# Designing an Antibody Fv Against a DUF448 Protein

The target was a DUF448 domain-containing protein from the Terrabacteria group.

Target sequence: MDEQKIIRKCTACSKELSRDKLIKITVNNQKEVEIMPDSKFFGRSAYICKDIDCIEKAFKKGRIFKILKIKQDETLKEKIRAVLEN

Starting Fv, numbered sequentially along each chain: VH: EVQLVESGGGVVQPGRSLRLSCAASGFTDDNNEMHWVRQAPGKGPEWVAVINDDGDGTHSADSVKGRFTISRDNSFNTLYLQMNSLGPEDTAVYYCAREQYLYNSDSPVTVLYFWGQGTLVTVSS VL: QSVLTQPPSVSGAPGQRVTISCTGSSSNMGENNYVHWYQQLPGRAPKLLIFDNNKRPSGVPDRFSGSKSGTSASLAITGLQTEDEAYYYCQSSEKGIPGLVFGGGTKVTVL

Modelled complex:
């Protein structure tokens, strides 16, 4: 049985990696944000390497907020960083 | 050249099953949600089902829930609709449609920009 | 039954302005719900005409315009031409779920 890898691009470093090596951030049609969302949370997604340098780079000059089309949220970086701890 | 091509429609008796396919080609980004939308003769479109970009999340209209299953093959950009327990109310042209990010959108959501030409399903005795 | 309400038909002479209304509820036509419009020529699939309430995709003439206020949206066609004779559908989504909702369609007839 072949496992079909899903490849996505990190918004910070532009590397293409298997999805399981990335942090997924999704924003829904009510502008609610989930990090590593469950499969029933639909919306526009961005991906970041599981790496502190990529997380910092994604927030530089508000890059992630422009990509997701959402307003600045000072709590979002810390929530994403928390994925690395567990 | 971007294309969506549906296949698998036909005439079937009530209670039977059909499987529809939609082949997607020419897209540079496979990271989008895909939908089935149907249109009964003389009626407006009716949304049927959506599958997320990863293929592991789905949602269906109440009118087809439990009978229709949407799925996708990530390697080949193919969308499927398994239709069981078909009745006359399911007679329609079935379109596959793909969301697209439009560069001047102010919204975090995408819009059904790409549509196939549809495949006709007729449920008749 | 279509979830969004549209008039079944409108008509106008060449060069005139016609408008098509689309009415929903706070759950599908509220502040965070965007409305899209599609044109459908006979025998063809719907084609995106207006997105995000009032924006035109590349290639759509500026005589097509859209607006949204409260739980109601409107498509306007100015300078009506014979090729505008088609069905027009509005579409939005339900609050908090991925499903889509459509209007029943409006036939535009050019006299």
């Amino acid at each position: 049985m072949d496992e079909q890898k899903i490849i996505r691009k990190c918004t910070a470093c532009s590397k293409e990696l298997s999805r399981d090596k990335l942090i997924k951030i999704t924003v829904n049609n009510q502008k609610e944000v989930e990090i590593m969302p469950d499969s029933k949370f639909f919306g526009r997604s961005a991906y970041i390497c599981k790496d502190i340098d990529c997380i910092e780079k994604a927030f530089k000059k508000g890059r992630i907020f422009k990509i997701l089309k959402i307003k600045q949220d000072e709590t979002l970086k810390e929530k994403i960083r928390a994925v690395l701890e567990n | 050249e971007v294309q969506l091509v549906e296949s698998g429609g036909g005439v079937v008796q009530p209670g039977r099953s059909l499987r529809l396919s939609c082949a997607a080609s020419g897209f540079t980004d496979d990271n989008n949600e895909m939908h089935w939308v149907r249109q009964a003769p003389g009626k407006g479109p009716e949304w049927v089902a959506v599958i997320n970009d990863d293929g592991d999340g789905t949602h269906s209209a109440d009118s087809v829930k439990g009978r229709f299953t949407i799925s996708r093959d990530n390697s080949f950009n193919t969308l499927y609709l398994q239709m069981n327990s078909l009745g006359p109310e399911d007679t329609a042209v079935y379109y596959c449609a793909r969301e697209q990010y439009l560069y001047n959108s102010d919204s975090p959501v995408t819009v059904l920009y790409f549509w196939g030409q549809g495949t006709l399903v007729t449920v008749s005795s | 039954q279509s979830v969004l309400t549209q008039p079944p038909s409108v008509s106008g002479a060449p060069g005139q302005r016609v408008t098509i209304s689309c009415t929903g509820s706070s759950s599908n036509m509220g502040e965070n719900n965007y409305v899209h419009w599609y044109q459908q020529l006979p025998g063809r699939a719907p084609k995106l005409l207006i997105f995000d309430n009032n924006k035109r995709p590349s290639g759509v003439p500026d005589r097509f315009s859209g607006s949204k206020s409260g739980t109601s949206a409107s498509l306007a066609i100015t300078g009506l031409q014979t090729e505008d004779e088609a069905y027009y559908y509005c579409q939005s989504s339900e609050k908090g779920i991925p499903g889509l909702v459509f209007g029943g369609g409006t036939k535009v007839t050019v006299l």

All structures and binding changes were predicted by computation, and none was confirmed by measurement.

## Variant 1

Given light-chain N32->L + I97->T, the antibody was predicted to bind better. In CDR-L1, N32 had only grazed target N29 and Q30, whereas leucine packed against Q30. In CDR-L3, threonine kept the backbone hydrogen bond to target N29. Heavy-chain D54 also gained contact with target I6. Closer packing may have helped, but neither substitution was tested alone. Both entered the working design.

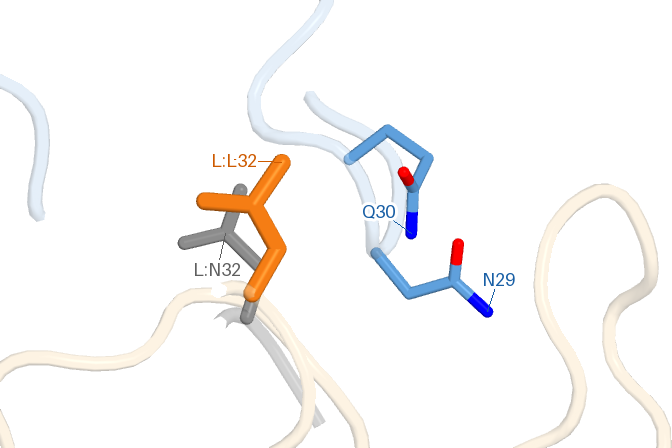
Light-chain N32->L beside target N29 and Q30, with the old side chain gray, the new one orange and target residues blue. Only one of the repeated predictions is pictured each time, with dashes for its possible hydrogen bonds; the description keeps to bonds found in a majority of the models.

## Variant 2

As a variant of the working design, heavy-chain D54->Q + D56->H + V109->H was modelled as an equally effective binder. Position 54, in CDR-H2, exchanged its salt bridges to target R8, R19 and K24 for packing against S39. The histidines preserved contacts with target S39 and N29. The contacts did not explain why losing the salt bridges carried no net cost. The working design stayed unchanged.

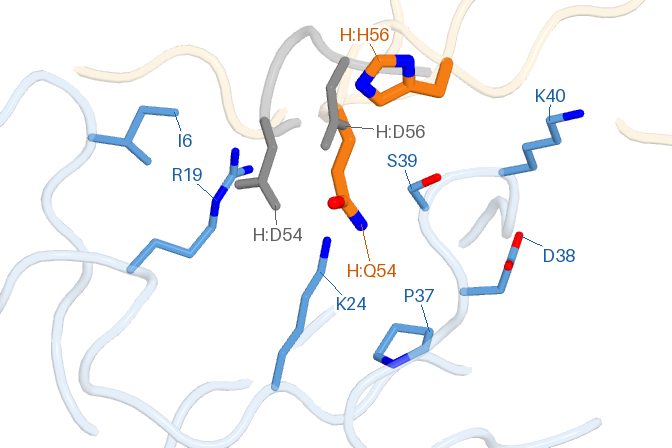
Heavy-chain D54->Q + D56->H near target I6, R19, K24 and S39.

## Variant 3

Heavy-chain E33->V + D56->S + S105->T was computed to be unfavorable for binding. In CDR-H1, E33 had rested against target F42 and hydrogen-bonded to the G43 backbone, but valine scarcely reached F42. Serine at 56 drew away from target S39, and position 105 remained marginal. The antibody shifted, and heavy-chain D54 lost its salt bridges to target R8 and K24. The smaller side chains may have left the interface poorly supported. The variant was dropped.

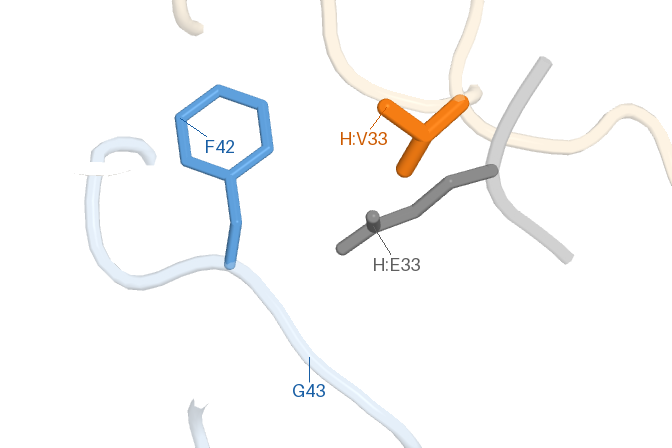
Heavy-chain E33->V beside target F42 and G43.

## Variant 4

The bottom line on heavy-chain E33->H was improved predicted binding. Histidine kept the contact with target F42 but gave up the hydrogen bond to G43. Elsewhere, heavy-chain D54 gained a hydrogen bond to target Y47, heavy-chain D56 a salt bridge to target R19, and light-chain G96 a backbone hydrogen bond to target N29. A ring probably suited the neighboring phenylalanine better than a carboxylate did. H33 joined the working design.

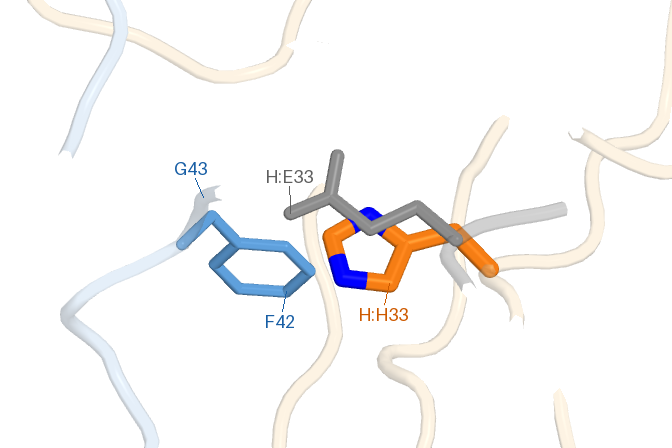
Heavy-chain E33->H beside target F42 and G43.

## Variant 5

Checked in silico, heavy-chain S105->D looked like a downgrade. This CDR-H3 serine had hydrogen-bonded through its backbone to target K69, while aspartate made no lasting contact. Light-chain E94 and G96 also lost their backbone bonds to target N29. An acid near a lysine does not guarantee a salt bridge, and here it may have disturbed the loop. Serine was retained.

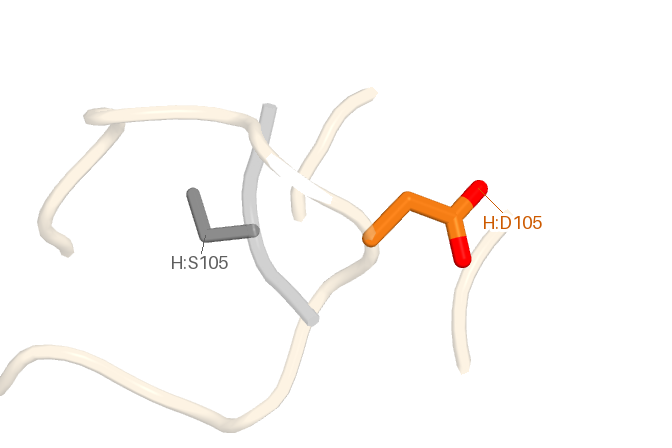
Heavy-chain S105->D, with the old binder laid onto the new pose and no target residue close enough to draw.

## Variant 6

The change was heavy-chain H59->W + S107->F, and the predicted hold on the target was neither tighter nor looser. Both original residues had made only glancing contacts. Tryptophan, in CDR-H2, lay against target K40 and F42 and hydrogen-bonded to the K40 backbone. Phenylalanine, in CDR-H3, met target V27, N28 and R44. Heavy-chain V109 lost its contact with target N29, possibly offsetting these gains. The pair was not adopted.

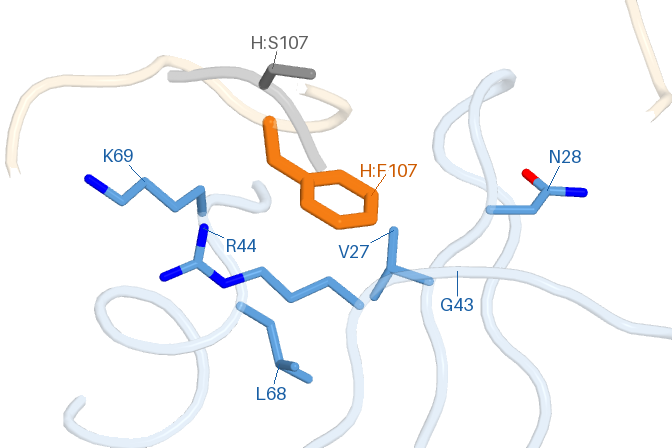
Heavy-chain S107->F among target V27, N28, R44 and K69.

## Variant 7

Given heavy-chain S107->F alone, the antibody was expected to bind no differently. Where serine had brushed target R44 and K69, the ring settled against target N29 and K31. Its partners differed from those in variant 6, suggesting that it had no single well-fitting pocket. The working design was left as it was.

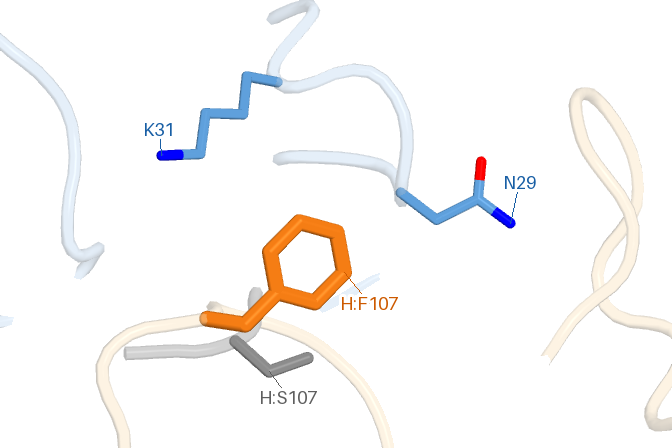
Heavy-chain S107->F beside target N29 and K31.

## Variant 8

As a variant of the working design, heavy-chain D53->E + S107->F + light-chain S93->H was predicted to bind equally well. Glutamate, in CDR-H2, preserved the bonds to target R8, K24 and Y47, and its longer side chain added a hydrogen bond to S45. Phenylalanine again met target N29 and K31, and histidine pressed closer to N29 than serine had. However, light-chain E94 and G96 lost their backbone bonds to that asparagine, perhaps cancelling any benefit. The variant was set aside.

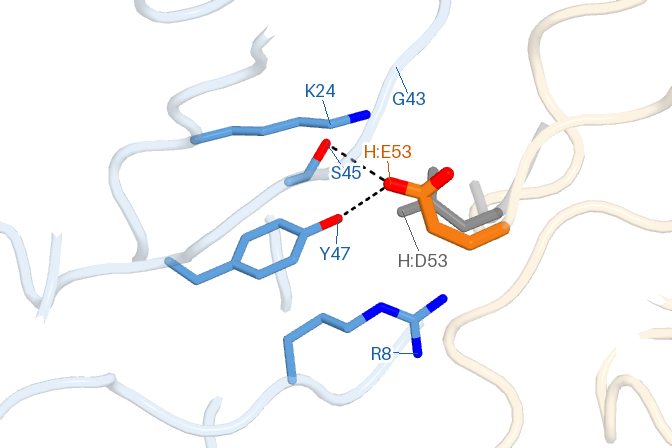
Heavy-chain D53->E among target R8, K24, S45 and Y47.

## Variant 9

Heavy-chain T110->F was modelled as neutral for binding. In CDR-H3, threonine had hardly reached target R44, whereas phenylalanine packed against it, as aromatic rings often do with arginine. Meanwhile, heavy-chain D54 lost its hydrogen bond to target Y47. The exchange appeared to be even, and threonine stayed.

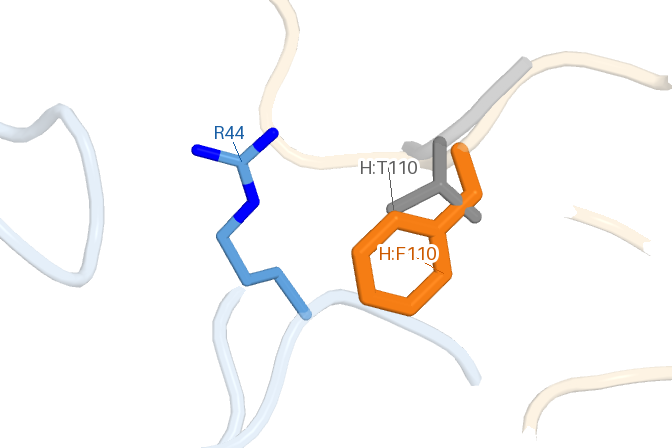
Heavy-chain T110->F beside target R44.

## Variant 10

For heavy-chain Y103->F + light-chain E94->F, the bottom line was unchanged predicted binding. The heavy-chain position kept its hydrogen bond to target K69, and the light-chain position kept its bond to target N29. Both bonds came from the antibody backbone, which probably explained the tolerance for new side chains. Heavy-chain D54 traded its bond to target Y47 for contact with I6. Neither substitution was kept.

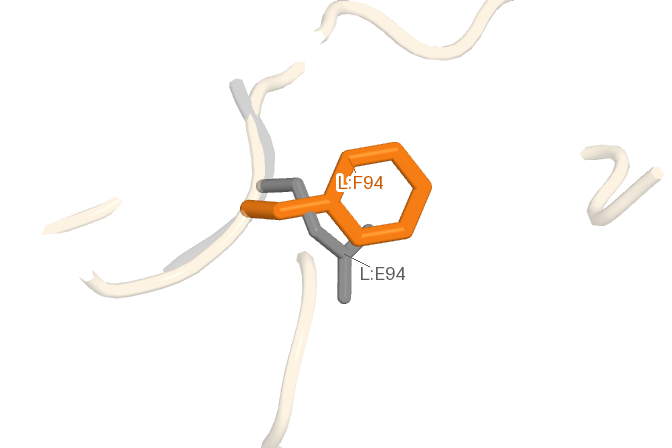
Light-chain E94->F, with no target residue close enough to draw.

## Variant 11

Examined computationally, heavy-chain V50->T + D56->L looked like a step down. In CDR-H2, threonine still touched target F42 but brought a polar group to a nonpolar contact. Leucine gave up the salt bridge to target R19 and most of the contact with S39. The salt bridge to target R8 passed from heavy-chain D54 to D53, and D54 lost its bond to target Y47. Either substitution could have been responsible, and both were discarded.

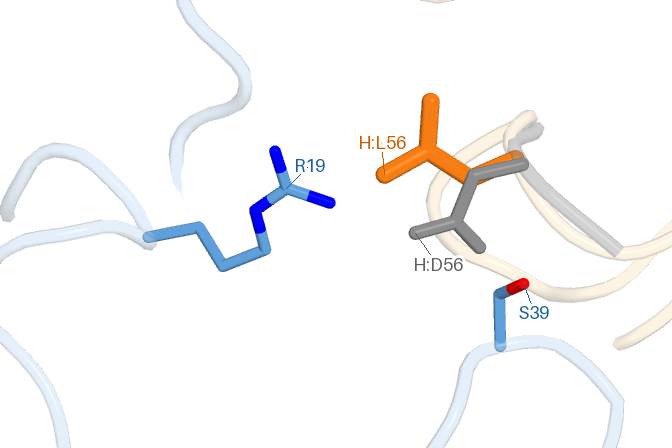
Heavy-chain D56->L beside target R19 and S39.

## Variant 12

The change was heavy-chain D54->S, and the computed hold on the target was looser. Aspartate had formed salt bridges with target R8, R19 and K24 and a hydrogen bond with Y47. Serine offered only a hydrogen bond to R19. Heavy-chain D53 gained a salt bridge to target R8 but lost its backbone bond to that residue and its bridge to K24. A small neutral residue seemed to serve this basic patch poorly, although variant 2 had tolerated glutamine alongside other substitutions. Aspartate was retained.

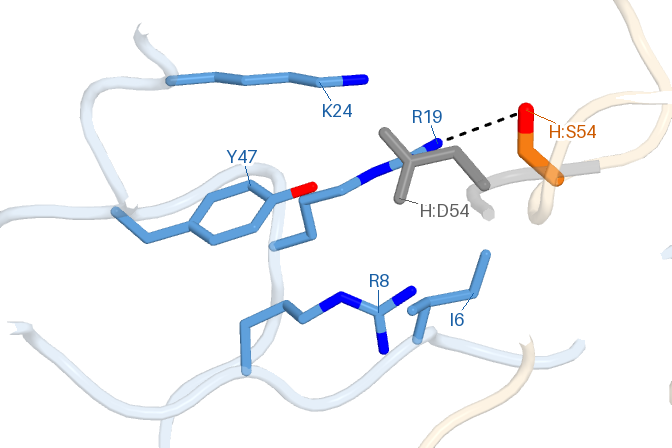
Heavy-chain D54->S among target I6, R8, R19, K24 and Y47.

## Variant 13

Given heavy-chain D54->P + light-chain L32->R + G96->Y, the antibody was predicted to bind far worse. Proline merely rested against target R8, without the former salt bridges. Arginine lost leucine's packing against target Q30 and K31, and tyrosine lost glycine's backbone bond to target N29. The antibody shifted, forming new CDR-H1 bonds to target R44 and K69 while heavy-chain D53 lost its bonds to target R8 and K24. Altered charge and reduced backbone freedom may both have contributed. Nothing was carried forward.

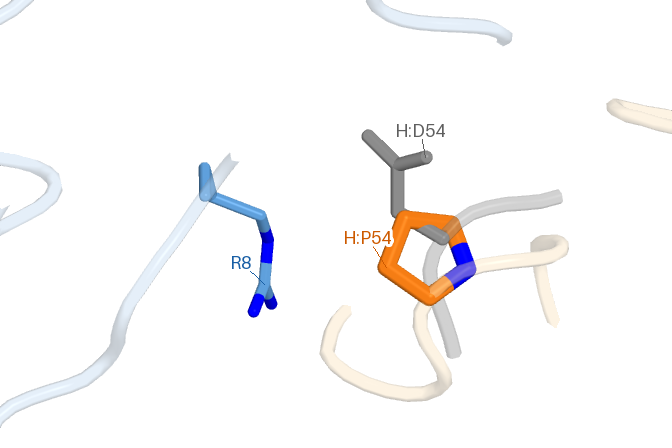
Heavy-chain D54->P near target R8, with the old binder laid onto the new pose.

## Variant 14

As a variant of the working design, heavy-chain P108->D was a much weaker predicted binder. This CDR-H3 proline had nestled against target V27 and K31, whereas aspartate only skimmed R44. The pose moved, and the losses included the salt bridge between heavy-chain D56 and target R19. Proline probably supplied both a nonpolar surface and a loop shape that aspartate could not reproduce. It stayed in the working design.

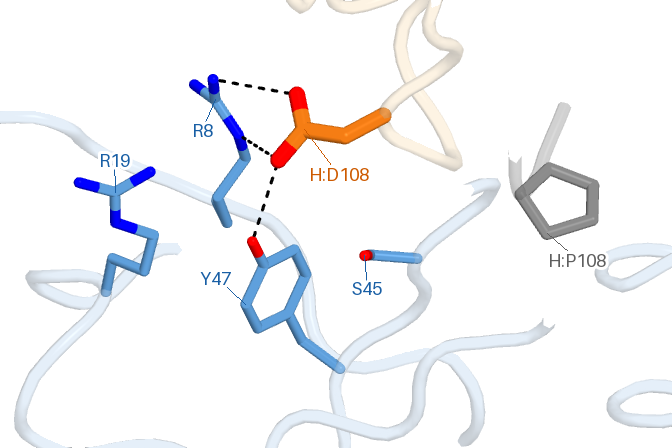
Heavy-chain P108->D with target R8, R19, S45 and Y47, the old binder laid onto the new pose.

## Variant 15

Heavy-chain D54->R + D56->F was computed to be highly unfavorable for binding. Both aspartates had paired with target R19, and D54 also with target R8 and K24. The variant could not be placed reliably on the target, so its contacts were unknown. Repulsion was a plausible cause, since the acids facing a basic patch were removed and a positive charge was added. The pair was rejected.

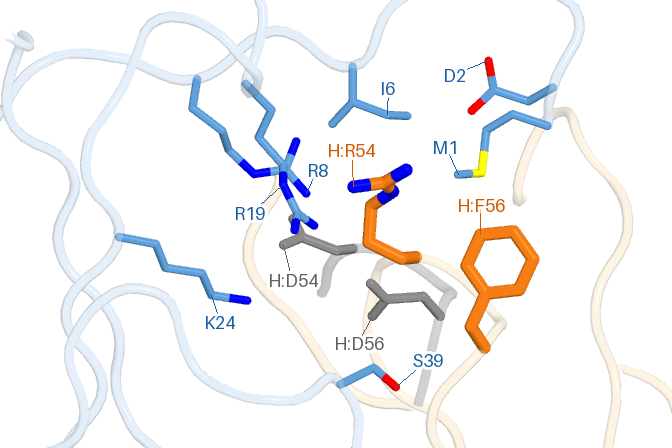
Heavy-chain D54->R + D56->F with target I6, R8, R19, K24 and S39.

## Variant 16

The bottom line on heavy-chain N31->D + Y103->P + light-chain T97->I was that modelled binding was unaffected. In CDR-H1, aspartate lay against target R8 as asparagine had, without forming a salt bridge. Proline lost the backbone bond to target K69, while the restored isoleucine kept the one to target N29. The bond from heavy-chain position 103 thus seemed dispensable in this combination. The working design did not change.

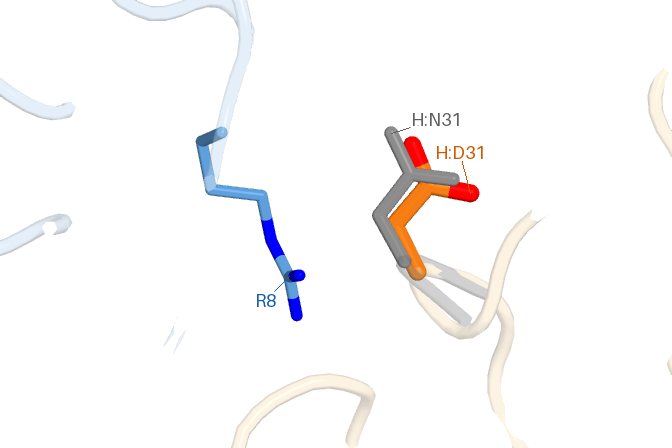
Heavy-chain N31->D beside target R8.

## Variant 17

Checked in silico, heavy-chain D53->E + H59->W + S107->F looked like an upgrade. Glutamate kept aspartate's bonds and added one to target S45. Replacing marginal contacts, tryptophan engaged target K40 and F42, and phenylalanine engaged target N29 and K31. Heavy-chain T58 also gained a backbone hydrogen bond to target K40.

Only D53->E separated this variant from variant 6, so glutamate helped in this setting, although it had brought no net gain in variant 8. The benefit therefore appeared to depend on the combination. All three substitutions were adopted.

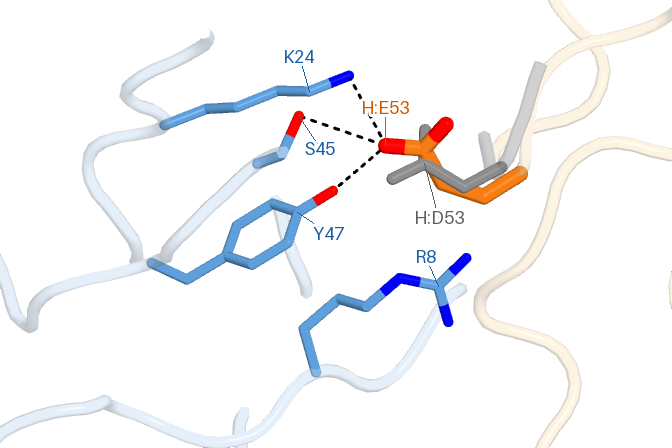
Heavy-chain D53->E among target R8, K24, S45 and Y47.

## The resulting design

Variant 17 was the best design overall, with a confidently modelled interface and far better predicted binding than the starting antibody. It carried heavy-chain E33->H + D53->E + H59->W + S107->F and light-chain N32->L + I97->T.

Final sequence: VH: EVQLVESGGGVVQPGRSLRLSCAASGFTDDNNHMHWVRQAPGKGPEWVAVINEDGDGTWSADSVKGRFTISRDNSFNTLYLQMNSLGPEDTAVYYCAREQYLYNSDFPVTVLYFWGQGTLVTVSS VL: QSVLTQPPSVSGAPGQRVTISCTGSSSNMGELNYVHWYQQLPGRAPKLLIFDNNKRPSGVPDRFSGSKSGTSASLAITGLQTEDEAYYYCQSSEKGTPGLVFGGGTKVTVL

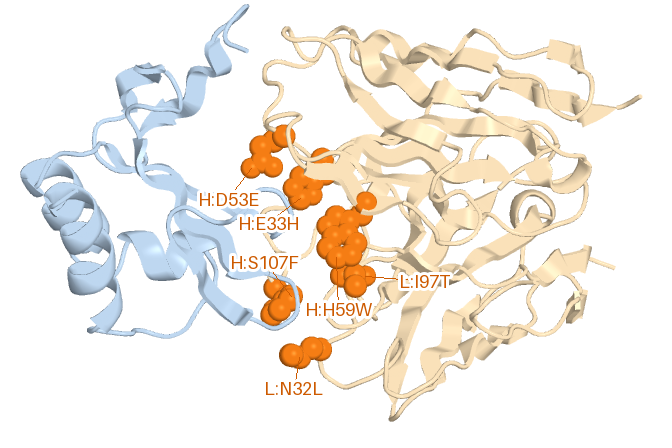
The whole final complex, with the target pale blue, the binder pale orange and side chains that differ from the start as orange spheres.

## What the target wanted from a binder

The predictions favored an acidic CDR-H2 facing target R8, R19 and K24, with glutamate at heavy-chain position 53 and aspartate at 54 and 56. Around target F42, they favored rings and nonpolar surfaces, supplied by heavy-chain H33, V50 and W59 and light-chain P98. H33 helped on its own, whereas W59 and F107 were part of an improvement only when joined by E53.

In the heavy-chain CDR-H3, the predictions favored keeping proline at 108 against target V27 and serine at 105 near target K69. On the light chain, they favored leucine at 32 against target Q30 and K31, with a CDR-L3 backbone able to hydrogen-bond to target N29. Light-chain positions 94 and 97 tolerated the alternative side chains tried.

The clearest things to avoid were aspartate at heavy-chain 105 or 108 and serine at 54. Combinations placing arginine or proline at heavy-chain 54, valine at 33 or leucine at 56 were also disfavored. Extra aromatic contact alone did not improve predicted binding. The favored designs added packing while preserving both the salt bridges at the basic patch and the backbone bonds to target N29.